# Reading a nanobody interface through its substitutions

The target is a BMC domain-containing protein from Burkholderiales.

Target sequence: MADNAYGFLEVKGLVTAVVAADAMVKSAYVRLQAQIQTDPGLITLVVAGDIGACSAAVEAGRTAALGVGEVLSDRVMGRPDPGIDLFF

Starting nanobody, numbered sequentially rather than by an antibody scheme: EVQLVESGGGLVQPGGSLTLSCAASGFPVSGAFLAWYRQAPGKKRELVAFISLSGSTKYMDSVKGRFTISRDNAKNSVYLQMNSLRAEDTAVYYCAAYSPETGSLSWGQGTLVTVSS

Computed backbone of the complex, before any changes:
Amino acid sequence: MADNAYGFLEVKGLVTAVVAADAMVKSAYVRLQAQIQTDPGLITLVVAGDIGACSAAVEAGRTAALGVGEVLSDRVMGRPDPGIDLFF
Amino acid sequence: EVQLVESGGGLVQPGGSLTLSCAASGFPVSGAFLAWYRQAPGKKRELVAFISLSGSTKYMDSVKGRFTISRDNAKNSVYLQMNSLRAEDTAVYYCAAYSPETGSLSWGQGTLVTVSS
Repeated sequence: MADNAYGFLEVKGLVTAVVAADAMVKSAYVRLQAQIQTDPGLITLVVAGDIGACSAAVEAGRTAALGVGEVLSDRVMGRPDPGIDLFF
Repeated sequence: EVQLVESGGGLVQPGGSLTLSCAASGFPVSGAFLAWYRQAPGKKRELVAFISLSGSTKYMDSVKGRFTISRDNAKNSVYLQMNSLRAEDTAVYYCAAYSPETGSLSWGQGTLVTVSS
């Protein structure tokens, strides 16, 4: 099945990002698409999969991240045309 | 209908400053990924500045310390403050947004910045 969504989880710090990413990819059929580093030391994790898988992954990642650090935002979005890859 | 309208481009001398504006309609900028891209003739479009969903920022290395991206939720607008402009900054600058309300990537039509003496 083609990926039809992205999941986004924004966390503070590399350790929290690793913990969250691990949880996301282990909990649902998603692929880690990107890690966007922004100031000051924030990381947006981007996973790709179907919308249900992305929703499950973001929820699992958020829960895991909150166990070790901060979550600043989370979102699931339908996948647009190929141009969105320019943000990553 | 989703629209992004850039303005503020023009001719400026090296070392000068310019503020680009991007007025958004059809979606709130507060819930979107927002960025500025630029494209010089014969070159690939490149990311200049990015704002995350929480408002944190990222810049390409060559513009760090000179350019500032910002968002004004009340005016539903995105800005790029460009200082210490150089000839290599000459390009068409595009505002871009990805919004969950539309599920699509939106681009403005671009505004030309020319840095020349």

Every structure and change in binding described here is a computed prediction, not a measurement.

## Around the three binding loops

Step 1. What does Ser56Lys + Leu105Glu do to the binder's CDR2 and CDR3 loops?

Prediction: Computed affinity falls sharply. In the parent sequence, meaning the best design so far, Ser56 hydrogen-bonds to target Glu10 and Thr38, and Leu105 rests on target Gly83, Ile84 and Phe87. The variant has no reliable bound structure. Crowding at position 56 or a charge against nonpolar residues could each be responsible.

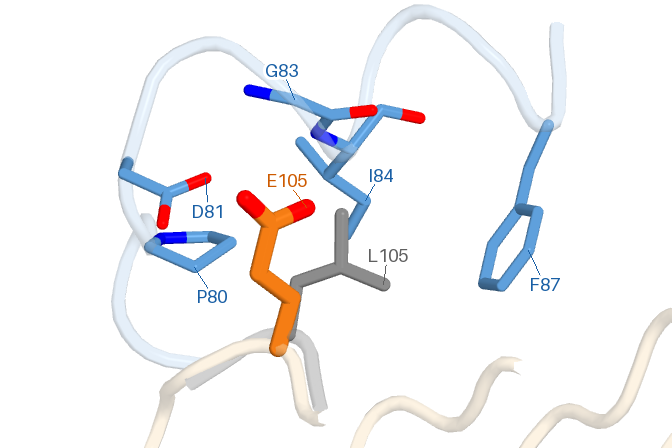
Leu105Glu is laid onto the parent's pose near target Ile84 and Phe87, with the old side chain gray, the new one orange and target residues blue. Each close-up shows one of several predicted models, with close polar atoms joined by dashes; the text follows the consensus of the predictions, so the two can differ.

Step 2. How does Gly103Asp in CDR3 fare?

Prediction: Modelled affinity hardly moves. Glycine only brushes target Gly78, Arg79 and Pro80, and aspartate stays similarly peripheral, forming no salt bridge with Arg79. The parent sequence stays.

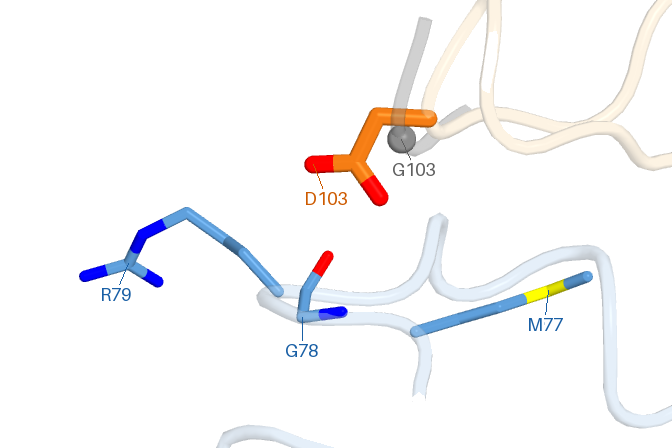
Gly103Asp is shown beside target Met77, Gly78 and Arg79.

Step 3. What follows from Gly31Asp + Ser52Asp, in CDR1 and CDR2?

Prediction: There is a large fall in expected affinity, and the complex cannot be modelled with confidence. Gly31 only skims the target, but Ser52 hydrogen-bonds to target Glu10. Aspartate there would put like charges together, a plausible cause, although the pair is not separated.

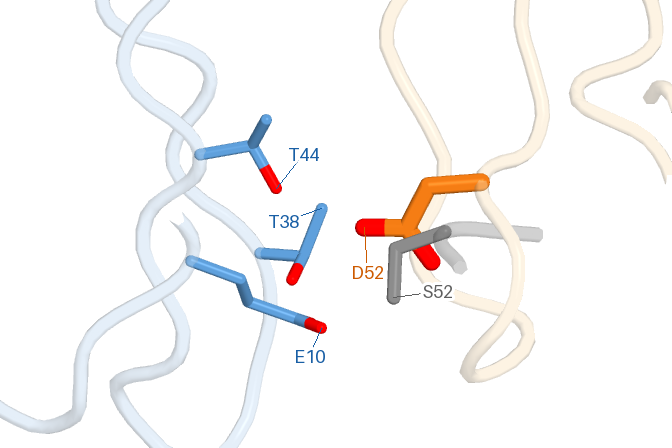
Ser52Asp is shown with target Glu10, Thr38 and Thr44.

Step 4. What happens when Ser56Gly removes a CDR2 side chain?

Prediction: Computed affinity rises greatly, and this becomes the parent sequence. Serine's hydrogen bonds to target Glu10 and Thr38 disappear, along with its packing on Leu42. Elsewhere, target Leu86 trades binder Tyr37 for Tyr98 and Leu105, and Tyr98 leaves target Ile84. Glycine's own faint contacts do not explain the gain, but its small size and backbone freedom may let the binder settle differently.

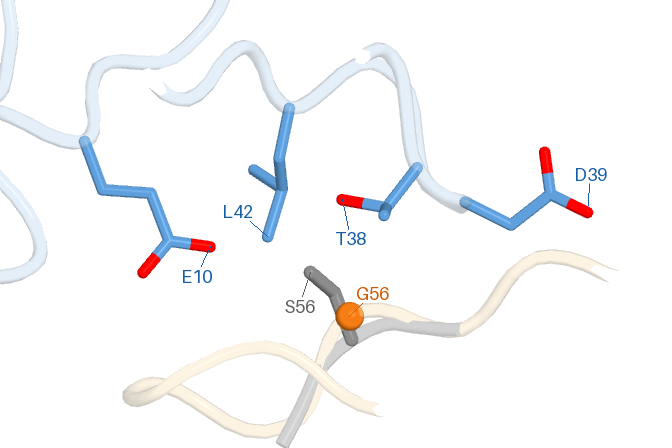
Ser56Gly is shown near target Glu10, Thr38, Asp39 and Leu42.

Step 5. How does Phe33Trp + Glu101Trp, in CDR1 and CDR3, compare?

Prediction: Modelled affinity falls steeply, with no dependable placement of the binder. Phe33 sits against target Phe8, Thr44, Met77 and Phe87, while Glu101 has no persistent partner in this parent. Tryptophan may overfill the space at position 33, but either substitution could contribute.

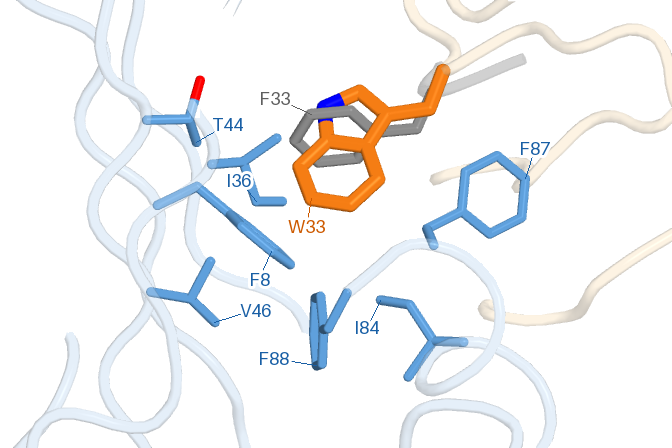
Phe33Trp is shown among target Phe8, Thr44, Phe87 and Phe88.

Step 6. What is the effect of Ser104Lys in CDR3?

Prediction: Expected affinity falls. Serine packs against target Pro80, whereas lysine merely grazes Asp81 without forming a salt bridge. Other contacts shift both ways: binder Phe33, for example, gains target Phe88 but loses Met77. An opposite charge nearby does not guarantee an ion pair.

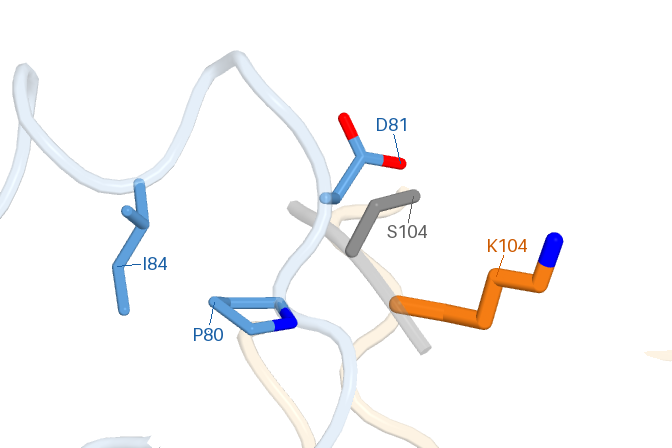
Ser104Lys is shown with target Pro80, Asp81 and Ile84.

## CDR2 and the target's strands

Step 7. What does Ser52Glu do?

Prediction: It brings a large fall in computed affinity and leaves the binding geometry uncertain. Serine's hydroxyl can donate a hydrogen bond to target Glu10. A charged glutamate side chain cannot, and probably repels it.

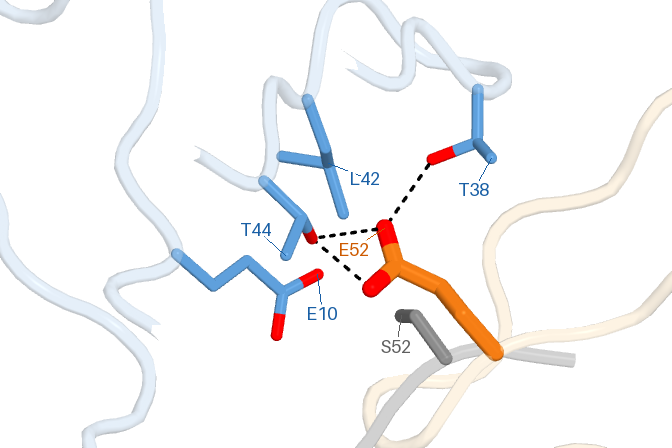
Ser52Glu is shown near target Glu10, Thr38, Leu42 and Thr44.

Step 8. And Leu53Ser, one position along?

Prediction: Modelled affinity falls far below the parent's. Leucine lies against target Ser73 and Arg75, while the serine variant yields no trustworthy complex. Even polar residues offer carbon atoms to pack against, and serine may be too short to cover them.

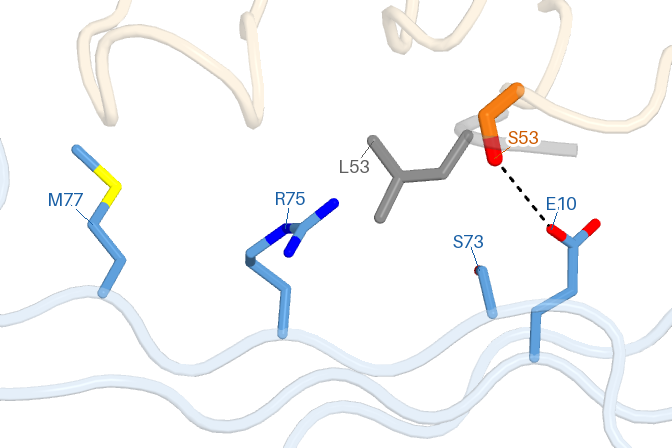
Leu53Ser is shown with target Glu10, Ser73, Arg75 and Met77.

Step 9. How does Ser52Ile fare?

Prediction: Expected affinity falls heavily, and no convincing bound arrangement emerges. Isoleucine is uncharged, so repulsion cannot explain every result here. All the replacements tried lack serine's hydroxyl and are larger, suggesting that target Glu10 needs a small hydrogen-bond donor.

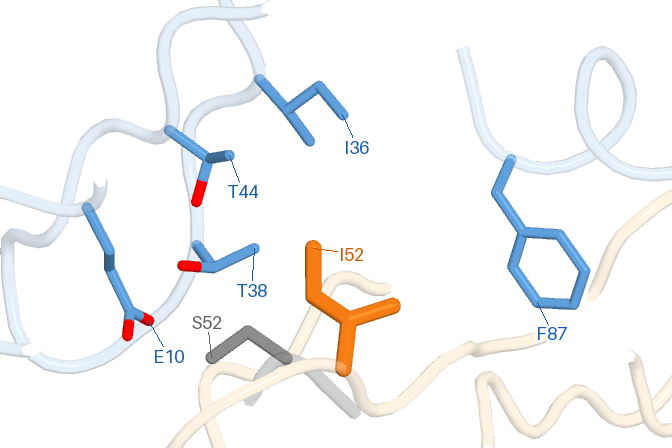
Ser52Ile is shown among target Glu10, Ile36, Thr38 and Thr44.

## Around the target's C-terminal loop

Step 10. What comes of Leu105Trp in CDR3?

Prediction: Computed affinity falls. Leucine touches target Ile84, Leu86 and Phe87. Tryptophan loses Leu86, and binder Tyr98 also parts from target Leu86 and Phe87. The broad ring may disturb its neighbour's packing.

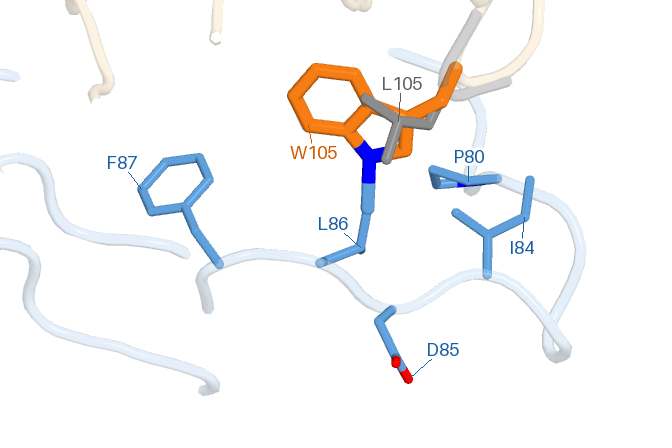
Leu105Trp is shown beside target Ile84, Leu86 and Phe87.

Step 11. What does Lys58Arg change in CDR2?

Prediction: The result is a fall in modelled affinity. Lysine lightly touches target Gln37 and Thr38, while arginine adds a hydrogen bond to the backbone of target Phe87. The contacts do not explain this outcome.

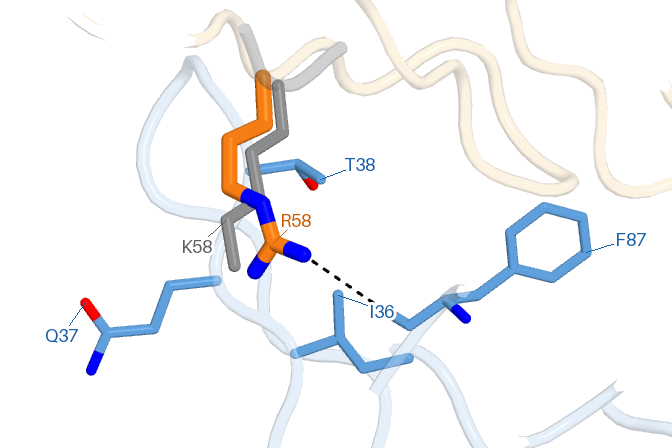
Lys58Arg is shown with target Ile36, Gln37, Thr38 and Phe87.

Step 12. How does Tyr98Leu in CDR3 compare?

Prediction: Expected affinity rises, and the substitution is carried forward. Leucine gives up tyrosine's hydrogen bond to the target Gly78 backbone and its packing on Tyr6, Phe8, Pro80 and Leu86. It keeps target Met77 and Phe87 and adds Ile84 and Phe88. Among other shifts, binder Pro100 reaches target Phe8, and binder Gly103 forms a backbone hydrogen bond with target Asp81. A compact nonpolar side chain may help the loops fit together.

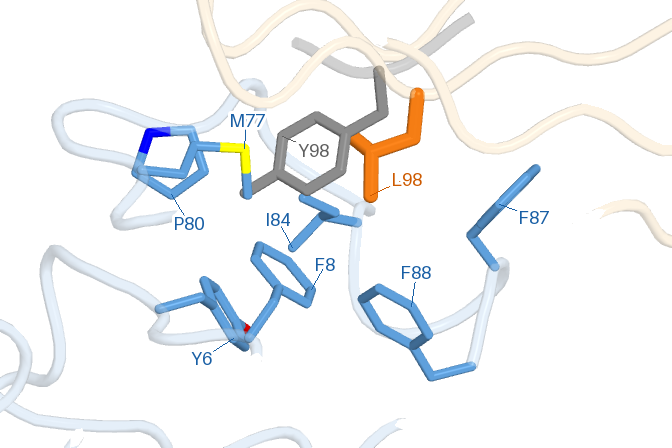
Tyr98Leu is shown among target Met77, Ile84, Phe87 and Phe88.

Step 13. What follows from Gly56Glu + Gly103Glu?

Prediction: Computed affinity falls drastically, with no well-defined complex. Gly56 lies near target Glu10 and Asp39, and Gly103 bonds to the backbone of target Asp81. Each glutamate brings bulk and negative charge to an acidic neighbourhood, so either might be the cause.

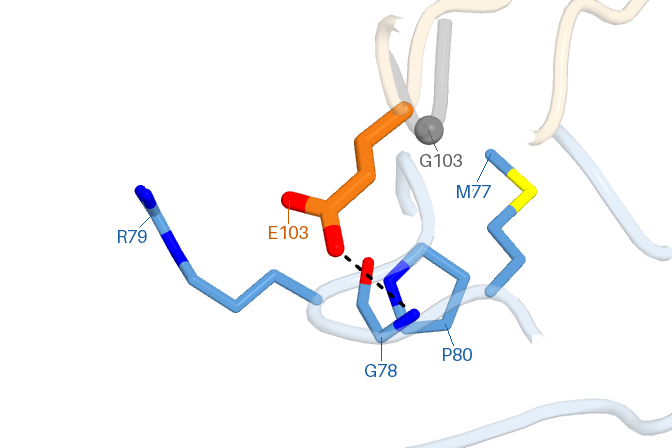
Gly103Glu is shown near target Met77, Gly78, Arg79 and Pro80.

Step 14. What happens when Leu98Ile moves a side-chain branch?

Prediction: Modelled affinity is essentially unchanged. Both isomers contact target Met77, Ile84, Phe87 and Phe88, suggesting that size and nonpolar character matter more here than branching. The parent sequence keeps leucine.

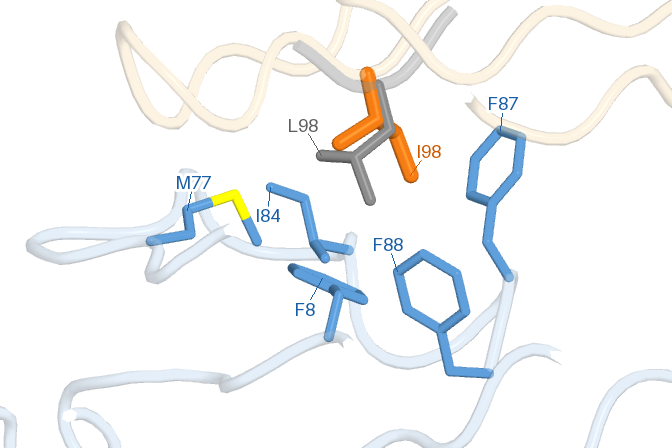
Leu98Ile is shown with target Met77, Ile84, Phe87 and Phe88.

Step 15. What about Phe33Tyr + Ala97Val, in CDR1 and CDR3?

Prediction: Expected affinity falls. Tyr33 keeps target Phe8 and Phe87 but loses Thr44, and binder Pro100 leaves target Phe8. Position 97 scarcely reaches target Phe87 with either side chain. The added hydroxyl may suit this largely nonpolar patch poorly, though valine could also contribute.

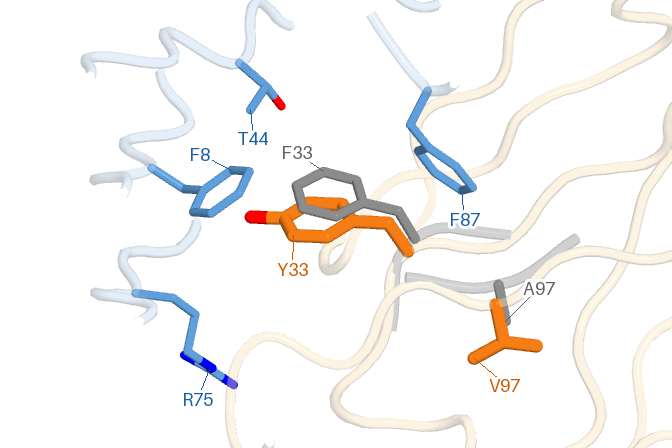
Phe33Tyr + Ala97Val is shown near target Phe8, Thr44, Arg75 and Phe87.

Step 16. What does Thr102Leu + Ser104Arg do in CDR3?

Prediction: Computed affinity rises, and both substitutions enter the parent sequence. Arg104 forms a salt bridge with target Asp81, which serine only brushes. Position 102 goes from no stable contact to a glancing one with target Arg79. Binder Leu98 gains target Leu86, while Leu105 loses its backbone hydrogen bond to target Asp81. This step alone cannot divide the credit.

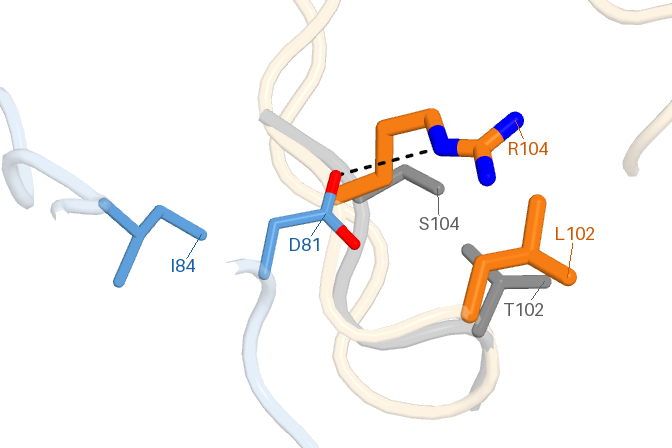
Thr102Leu + Ser104Arg is shown with target Asp81 and Ile84.

Step 17. What if Arg104Ser restores serine while Leu102 stays?

Prediction: Modelled affinity falls. The salt bridge disappears and Leu98 leaves target Leu86, although Leu105 regains its bond to target Asp81. This isolates a contribution from arginine. Since lysine fares poorly in an earlier parent, arginine's reach and hydrogen-bonding geometry may matter beyond its charge.

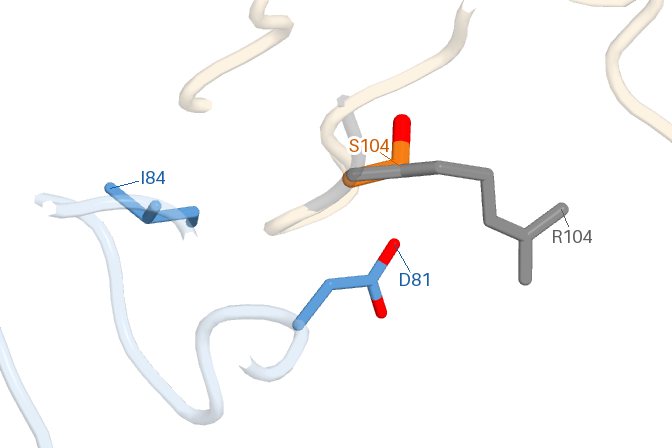
Arg104Ser is shown beside target Asp81 and Ile84.

Step 18. How does Lys58Asn + Arg104Leu fare?

Prediction: There is a fall in expected affinity. Asn58 engages the target more than lysine does, bonding to the Gln37 backbone and packing against Thr38. Leu104, however, cannot form the salt bridge to target Asp81, and Leu98 again loses target Leu86. Step 17 makes the missing arginine a likely contributor, while asparagine's own effect remains unknown.

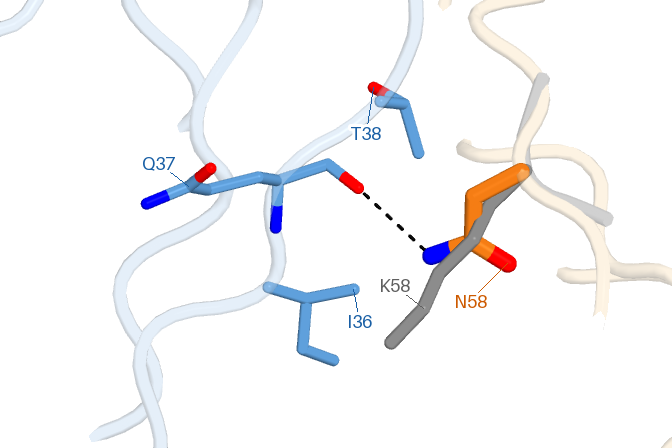
Lys58Asn is shown near target Ile36, Gln37 and Thr38.

Step 19. What is the effect of Leu98Phe?

Prediction: Computed affinity falls sharply. Phenylalanine keeps most of leucine's partners, exchanging target Leu86 for Phe8, and binder Tyr37 stops packing against target Phe87. These shifts do not explain so large a loss. With leucine and isoleucine favored over both aromatic residues tried, a ring may simply fit this space less well.

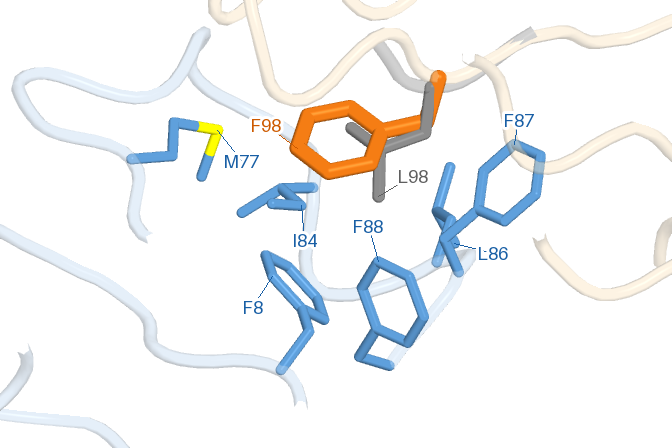
Leu98Phe is shown among target Phe8, Met77, Leu86, Phe87 and Phe88.

## The interface as a whole

The best design comes from step 16 and carries Ser56Gly + Tyr98Leu + Thr102Leu + Ser104Arg. Its predicted affinity is far above the starting design's, and its interface is modelled with confidence.

Final sequence: EVQLVESGGGLVQPGGSLTLSCAASGFPVSGAFLAWYRQAPGKKRELVAFISLSGGTKYMDSVKGRFTISRDNAKNSVYLQMNSLRAEDTAVYYCAALSPELGRLSWGQGTLVTVSS

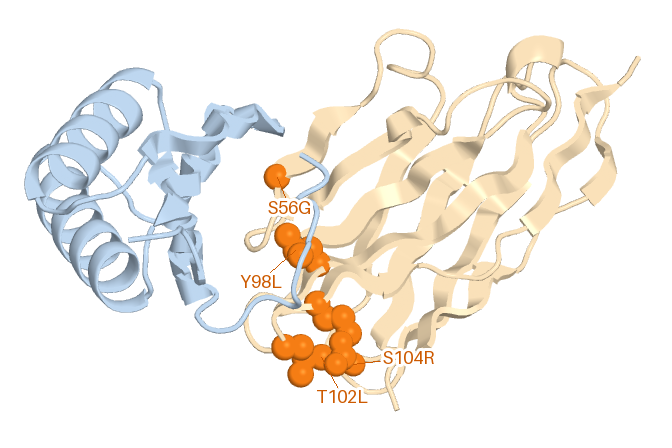
The whole final complex shows the target in pale blue and the binder in pale orange, with side chains that differ from the start as orange spheres.

Along the target's strands, the predictions favor small hydroxyl side chains at binder Ser52 and Ser54, both bonded to target Glu10, although Ser54 is never varied. They also favor leucine at 53 against target Ser73 and Arg75, and glycine at 56, next to the backbone bond between binder Thr57 and target Asp39.

Around target Phe87, the favored binder surface is nonpolar: Phe33, Ala35, Tyr37, Phe50 and Leu105, with leucine or isoleucine at 98 and Pro100 covering target Phe8 and Met77. Target Asp81 is best met by the backbone of binder Gly103 and an arginine at 104.

The predictions argue against acidic or bulky residues at binder position 52, serine at 53, arginine at 58, aromatic rings at 98, lysine at 104 and tryptophan at 105. Overall, they favor small residues facing target Glu10, compact nonpolar CDR3 side chains against the C-terminal loop, and a positive group that actually reaches Asp81.